The target is a bacterial protein domain annotated as a putative ATP-dependent zinc protease. The site spans its N-terminal helix, a second short helix, and the neighbouring strands and loops, mixing hydrophobic patches with basic side chains. The binder is a 74-residue minibinder that presents two helices and their connecting loop. None of these binders has been made or assayed, so every structure and binding effect is a prediction.

Target sequence: MASQLNELKIIGRLERVHFPEWNLTNINAKVDTGAYTSSLHCHHIQPFDRDGERYVKFNLLDPSHDTYIDDKFELPICRTKTVKSSNGSTEERYVVETRVELFGETIKAKFSLTDRSEMRYPVLLGRKLLNGRFLVDVSQKYISQEIEEKKI

Starting binder, the first template: SNEEEEDEEENERELQRLMQQYQQLQQQMNQFIDQMDQQEDELGLDPTEEQKEEFQRLFDESQVVMREILARLQ

The predicted pose of the binder on its target:
Amino acid sequence: MASQLNELKIIGRLERVHFPEWNLTNINAKVDTGAYTSSLHCHHIQPFDRDGERYVKFNLLDPSHDTYIDDKFELPICRTKTVKSSNGSTEERYVVETRVELFGETIKAKFSLTDRSEMRYPVLLGRKLLNGRFLVDVSQKYISQEIEEKKI
Amino acid sequence: SNEEEEDEEENERELQRLMQQYQQLQQQMNQFIDQMDQQEDELGLDPTEEQKEEFQRLFDESQVVMREILARLQ
């Protein structure tokens, strides 16, 4: 009974995640149980073609580090979706897939790219990523770092 | 004592029930994810608002069940 739960972890409302394919560590992430799909706060989002496939390039915005403005990332586009903003206009958003590391687990997950200013964290973690992996405790934050520090 | 043994047995039965409930919820949610993934991959269609709302309900219920499970493991 308890062994089935050993792999489920408690996650706080805020955590820091790693993107091993981008060699990025300690990126701020907010848990957003009101969203199905996870999101990345980006800017300079531009689609382009490479070898007959569609790609997107972008900069990952980290409000705490100005240097992320100059780092560009390029990924295949999994799909494009059209979203309606609160002012009635429509915009296209690109969905990409990459590995994110959290609580010692590497998760291959899809992220919607957005440059909306109301997204104050570079990463939002949605229900699809959270399901089957985490119990959310909004009273806590940065639990994953406490566990990493104990291993030292 | 017999009273402690009976309480432990009742707690184990209820824990087993909650685990079965959690597993059933996970099976439903995984089927839902597979359906939405197939819809996105084959048709290029986003999950509908109704699909996202139903998944939200299942997710919230699974969180409640898991919290009850953890409370009984103390």
């Amino acid at each position: 009974m308890a062994s089935q739960l050993n792999e489920l972890k408690i996650i706080g409302r805020l955590e820091r995640v790693h993107f091993p394919e981008w060699n990025l560590t300690n990126i701020n992430a907010k848990v957003d149980t009101g969203a199905y799909t996870s999101s990345l706060h980006c800017h300079h989002i531009q689609p382009f073609d490479r070898d007959g496939e569609r790609y997107v390039k972008f900069n990952l915005l980290d409000p705490s580090h100005d240097t992320y403005i100059d780092d560009k990332f390029e990924l295949p586009i999994c799909r494009t979706k059209t979203v309606k903003s609160s002012n009635g206009s429509t915009e296209e958003r690109y969905v990409v897939e990459t590995r994110v590391e959290l609580f010692g687990e590497t998760i291959k997950a899809k992220f919607s790219l957005t440059d909306r200013s109301e997204m104050r964290y570079p990463v939002l973690l949605g229900r699809k990523l959270l399901n089957g992996r985490f119990l959310v405790d909004v009273s806590q934050k940065y639990i994953s770092q406490e566990i990493e520090e104990k291993k030292i | 004592s017999n009273e402690e043994e009976e309480d432990e047995e009742e707690n184990e039965r209820e824990l087993q029930r909650l685990m079965q409930q959690y597993q059933q919820l996970q099976q439903q949610m995984n089927q839902f994810i597979d359906q939405m993934d197939q819809q996105e991959d084959e048709l290029g269609l986003d999950p509908t608002e109704e699909q996202k709302e139903e998944f939200q309900r299942l997710f919230d219920e699974s969180q409640v069940v898991m919290r009850e499970i953890l409370a009984r493991l103390q």

## Step 1: Y22W/L43Q/R67F

In the binder's first helix, Tyr22 grazes target Leu8 and Gly132, and Leu43 has no stable partner. In the second, Arg67 hydrogen-bonds to the backbone of target Val136. The mutant is predicted to bind much more weakly and is dropped. It has no reliable pose, so contacts cannot tell us which mutation is responsible.

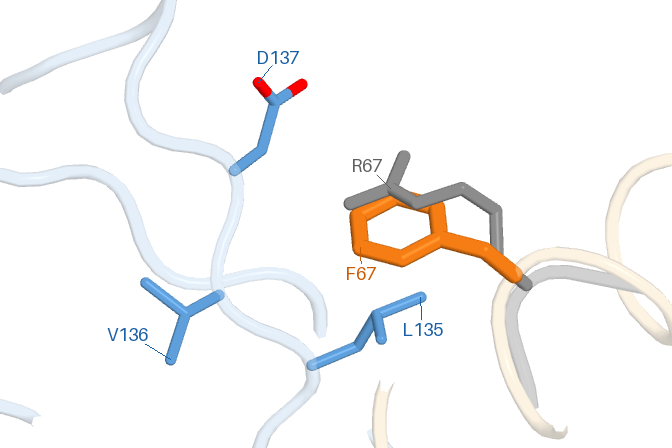
R67F beside target Leu135, Val136 and Asp137, with the old side chain gray, the new one orange and target residues blue. Only one of the repeated predictions is pictured each time, with dashes for its possible hydrogen bonds; the discussion ignores those that don't recur across predictions.

## Step 2: D46P/P47L

In the binder's loop, Asp46 forms a salt bridge with target Arg79 and lies against Lys81, while Pro47 rests on target Tyr36. Predicted binding is far weaker, and the template stays. Leu47 still reaches Tyr36, but Pro46 holds nothing and binder Lys52 leaves Tyr36. Losing the charge pair probably hurts, and shifting the proline may reshape the loop.

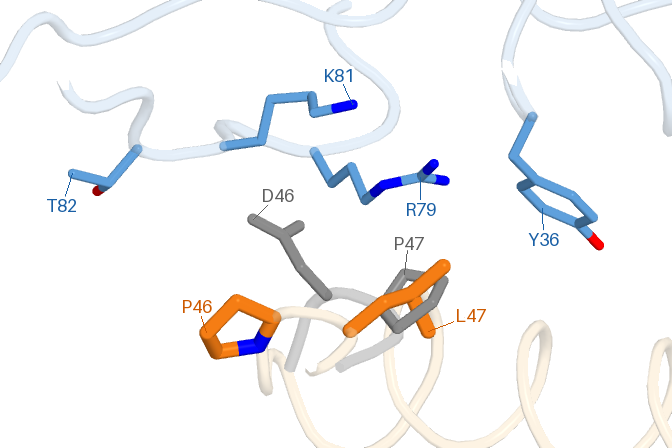
D46P/P47L with target Tyr36, Arg79, Lys81 and Thr82.

## Step 3: Q26M/D46P

Binder Gln26, in the first helix, hydrogen-bonds to target Asn131, and Asp46 pairs with target Arg79. This variant is predicted to bind much more weakly and is discarded. Its placement is uncertain, but having failed twice with Pro46, the loop plausibly needs its acid.

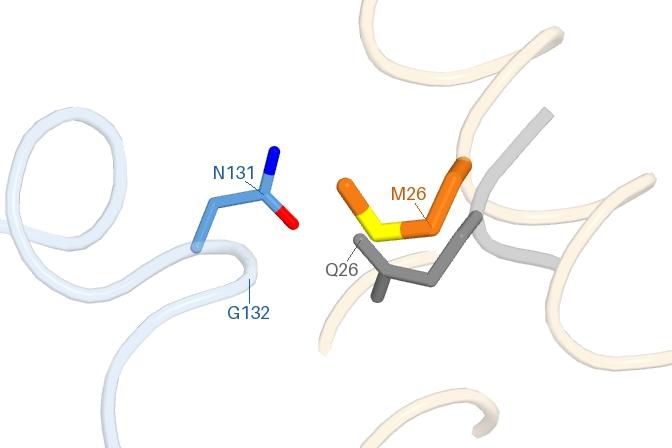
Q26M near target Asn131 and Gly132.

## Step 4: L15F/F55Y

Binder Leu15 makes no lasting target contact, whereas Phe55, in the second helix, sits among target Tyr36, Arg127 and Asn131. The pair is rejected, with far weaker predicted binding. No dependable pose emerges. An added hydroxyl may be hard to bury at 55, though Phe15 could also be at fault.

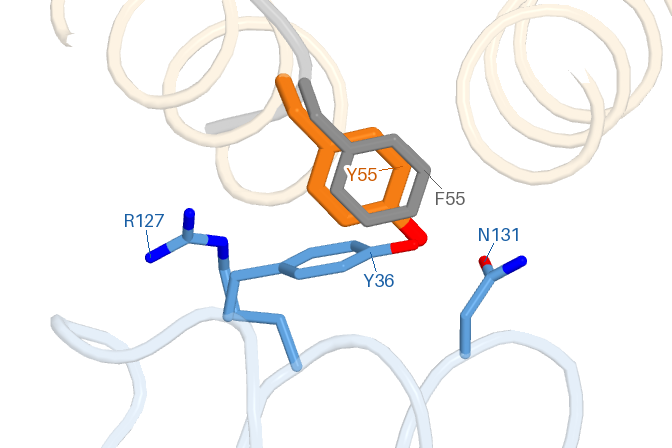
F55Y among target Tyr36, Arg127 and Asn131.

## Step 5: M29R/Q63N/I69S

Binder Met29 leans on target Asn131, and Ile69 on target Leu5. Binder Gln63 lies over target Leu135 and hydrogen-bonds to the backbone of Phe134 and Val136. The mutant is predicted to bind far more weakly and goes no further. Without a credible pose, we can only suspect the shorter amide or the loss of two hydrophobic side chains.

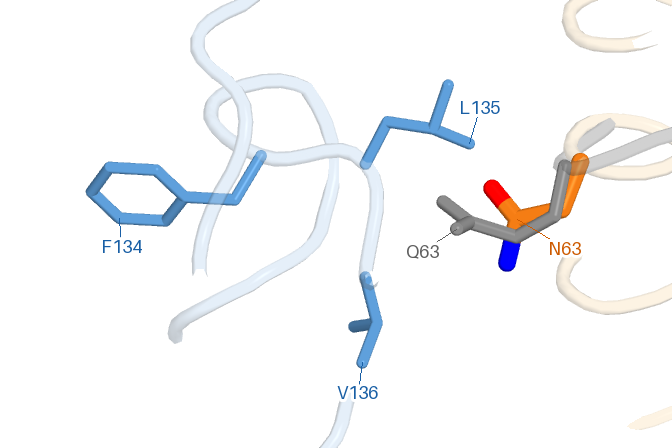
Q63N beside target Phe134, Leu135 and Val136.

## Step 6: Y22W/Q56A

Binder Tyr22 only brushes target Leu8 and Gly132, while Gln56 hydrogen-bonds to target Arg127 and the Thr33 backbone. This design is predicted to bind more tightly and becomes the template. Trp22 settles on target Leu5 and Leu8, and Ala56 still touches Arg127 without the hydrogen bonds. The larger ring likely covers the leucines better, although either mutation may contribute.

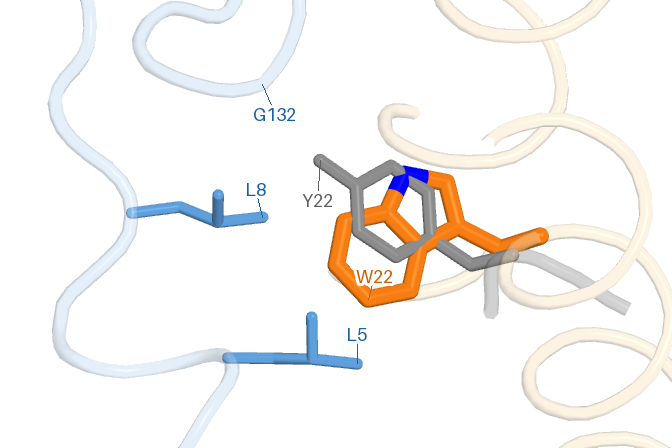
Y22W with target Leu5, Leu8 and Gly132.

## Step 7: F55I/Q63E

Binder Phe55 contacts target Tyr36, Arg127 and Asn131, and Gln63 bonds to the backbone of target Phe134 and Val136. Much weaker binding is predicted, so neither mutation is kept. The pose is unresolved, but both are chemically suspect: isoleucine lacks a flat ring, and charged glutamate cannot donate a hydrogen bond to a backbone carbonyl.

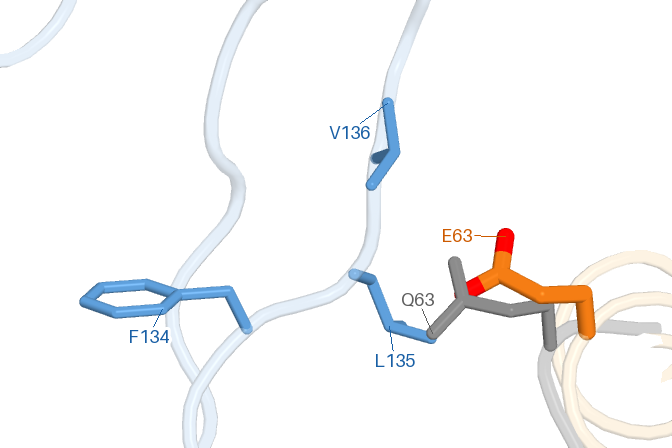
Q63E beside target Phe134, Leu135 and Val136.

## Step 8: N30L/E40D

In the binder's first helix, Asn30 skims target Asn131 and Glu40 forms a salt bridge with target Arg79. The variant is predicted to bind much more weakly and is set aside. Leu30 finds no partner, yet Asp40 pairs with both Arg79 and target Lys110. The contacts do not explain the loss.

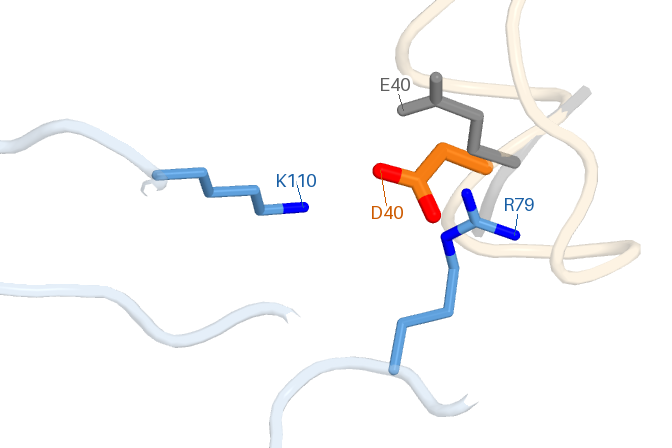
E40D with target Arg79 and Lys110.

## Step 9: M29S/M66G

Binder Met29 rests on target Asn131, and Met66, in the second helix, on target Leu8 and Leu135. The mutant is predicted to bind more tightly and takes over as template. Both small residues hardly reach the target. Binder Gln23 and Pro47 gain contact with target Met1 and Tyr36 respectively, while binder Arg67 leaves Leu135. Removing bulk may let the helices seat better.

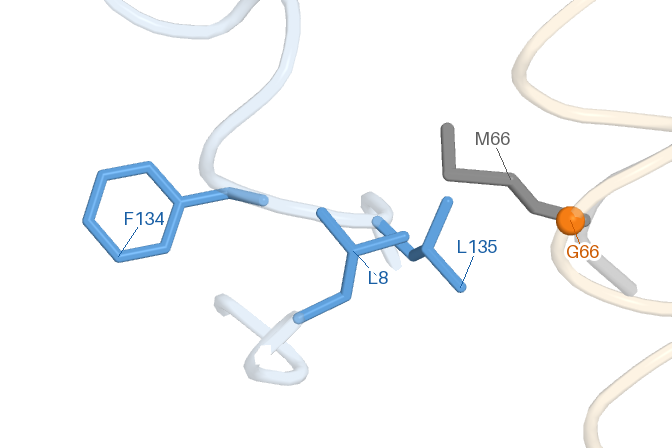
M66G near target Leu8, Phe134 and Leu135.

## Step 10: D41W/P47F/L73N

Binder Asp41 pairs with target Lys110, Pro47 touches target Tyr36, and Leu73 grazes target Asn6. Predicted binding drops steeply, leaving the template unchanged. Trp41 lies on target Cys78 and Lys110, while Phe47 and Asn73 keep the old partners. Binder Glu40 loses its salt bridge to target Arg79, and Asp46 and Lys52 also shed contacts. Aromatic bulk seems a poor substitute for charge pairing here.

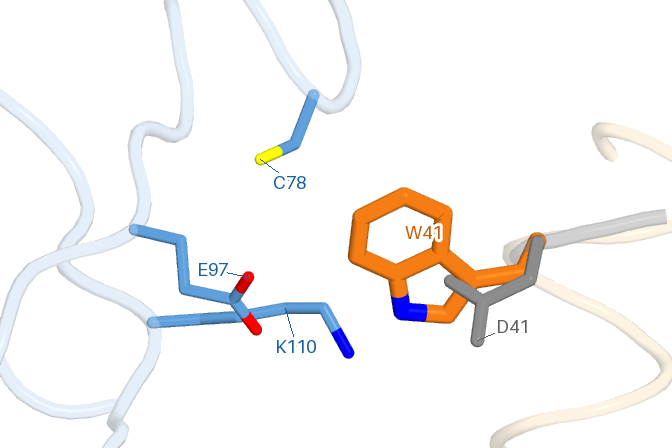
D41W with target Cys78, Glu97 and Lys110.

## Step 11: S29Q/A56Q

Binder Ser29 just reaches target Asn131, and Ala56 sits against target Arg127. The mutant is predicted to bind far more weakly and is abandoned. Yet Gln29 hydrogen-bonds to Asn131, and Gln56 regains its bonds to Arg127 and the target Thr33 backbone. Those bonds may not repay the cost of burying and ordering two long polar side chains.

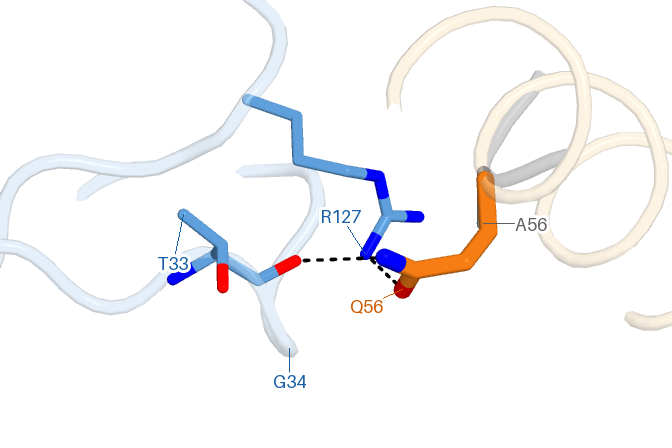
A56Q with target Thr33, Gly34 and Arg127.

## Step 12: Q23I/N30Q

Binder Gln23 touches target Met1, and Asn30 is at the edge of target Asn131. Predicted binding is about the same, and the template stands. Ile23 keeps the Met1 contact and Gln30 makes none, suggesting that these peripheral positions accept some variation.

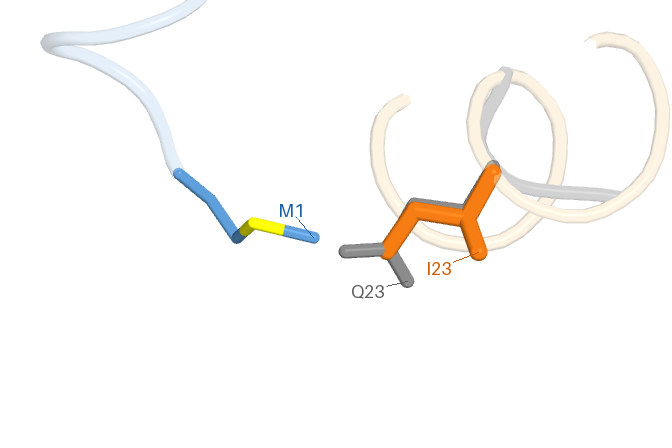
Q23I beside target Met1.

## Step 13: K52R/Q63N

Binder Lys52 lies on target Tyr36 and makes a backbone hydrogen bond with target Arg127, while Gln63 bonds to target Phe134 and Val136. This pair is predicted to bind more weakly and is not retained. Arg52 preserves the lysine's contacts, but Asn63 keeps only the Val136 hydrogen bond. It is probably too short to bridge both backbone sites, and extra packing nearby does not appear to compensate.

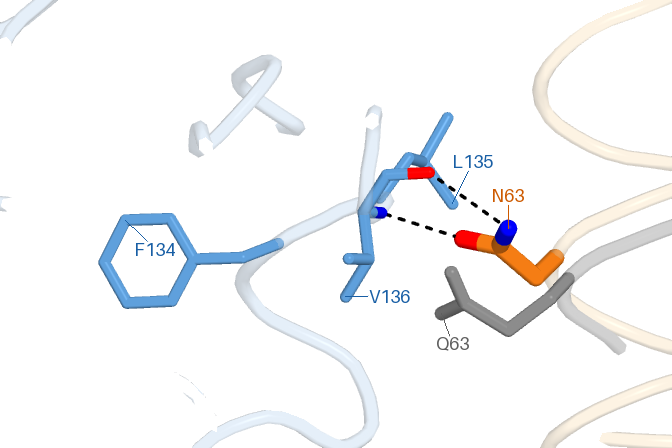
Q63N with target Phe134, Leu135 and Val136.

## Step 14: E3Y/Q26M/R67F

Binder Glu3 has no regular partner, Gln26 now only skims target Asn131 and Gly132, and Arg67 bonds to the target Val136 backbone. The design is predicted to bind more tightly and is the new template. Tyr3 and Met26 add no contacts, but Phe67 spreads across target Ile10, Leu135, Val136 and Asp137. Binder Ser29 gains a hydrogen bond to target Asn131 and binder Ile33 meets target Lys128, while binder Glu40 loses its salt bridge.

Covering the largely hydrophobic strand surface is the likeliest benefit. Phe67 and Trp22 both featured in step 1, so that loss may reflect L43Q or the different background.

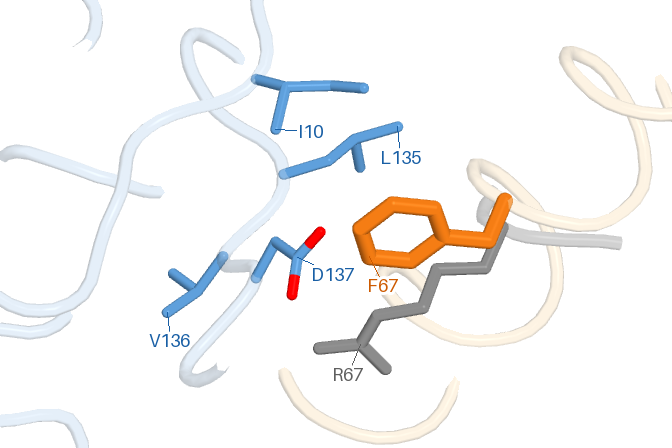
R67F with target Ile10, Leu135, Val136 and Asp137.

## Step 15: F55W/F67I

Binder Phe55 sits among target Tyr36, Arg127 and Asn131, and Phe67 covers the target patch around Leu135. Binding is predicted to be much weaker, so both phenylalanines stay. Ile67 reaches only Leu135. Trp55 adds target Lys128, but neighbouring binder residues Ser29, Ile33 and Lys52 lose interactions. One side chain may be too small and the other too large.

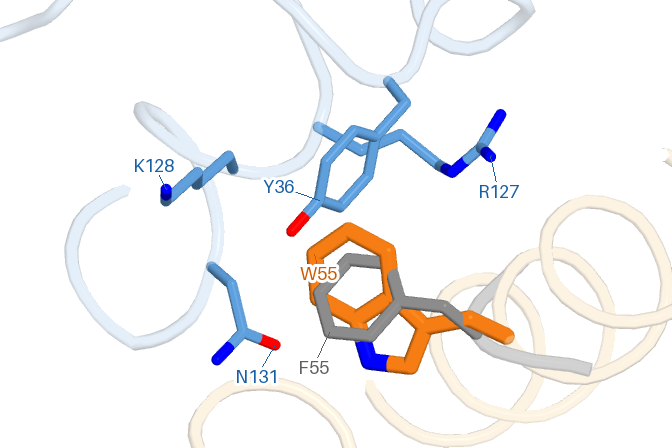
F55W among target Tyr36, Arg127, Lys128 and Asn131.

## Step 16: E40L/D41E/F67L

Binder Glu40 lies against target Arg79, Asp41 pairs with target Lys110, and Phe67 spans target Ile10 and Leu135 to Asp137. The mutant is predicted to bind more weakly and is passed over. Leu40 still touches Arg79, but Glu41 misses Lys110, Leu67 retains only Leu135, and binder Ser29 loses its hydrogen bond. The missing salt bridge and reduced coverage could each account for the decline.

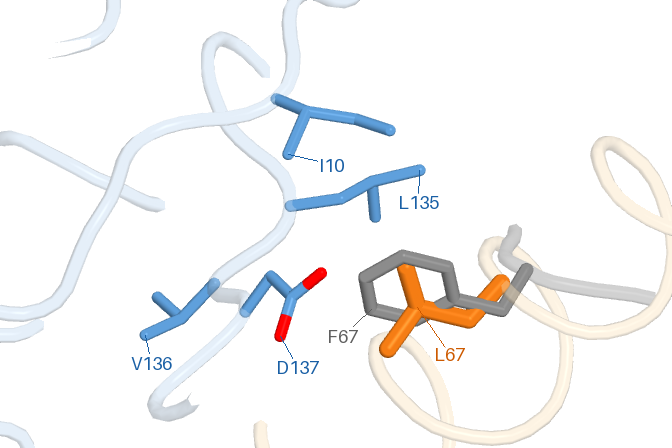
F67L with target Ile10, Leu135, Val136 and Asp137.

## What the target wants

The best design is the step 14 template, carrying E3Y/Y22W/Q26M/M29S/Q56A/M66G/R67F. It has a confidently modelled interface and is predicted to bind far more tightly than the starting binder.

Final binder: SNYEEEDEEENERELQRLMQQWQQLMQQSNQFIDQMDQQEDELGLDPTEEQKEEFARLFDESQVVGFEILARLQ

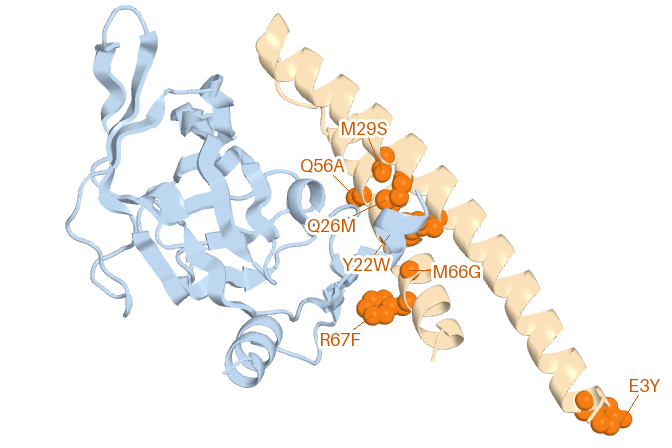
The final complex, with the target pale blue, the binder pale orange and side chains that differ from the start as orange spheres.

Mutations always came in groups, so individual preferences are inferred. The predictions favor aromatic cover for the target's hydrophobic patches: binder Trp22 over Leu5, Leu8 and Leu135, and binder Phe67 over Ile10 and the Leu135 strand. Binder Phe55 and Phe59 flank target Arg127 and Asn131, and binder Gln63 has the length and amide to bridge the target backbone at Phe134 and Val136. Binder Asp37, Asp41 and Asp46 complement target Lys128, Lys110 and Arg79 respectively, while small residues suit binder positions 29, 56 and 66.

The predictions argue against replacing binder Phe55 or Gln63, using aliphatic residues at 67, putting proline at 46, giving up Asp41, or lengthening 29 and 56 merely to add hydrogen bonds.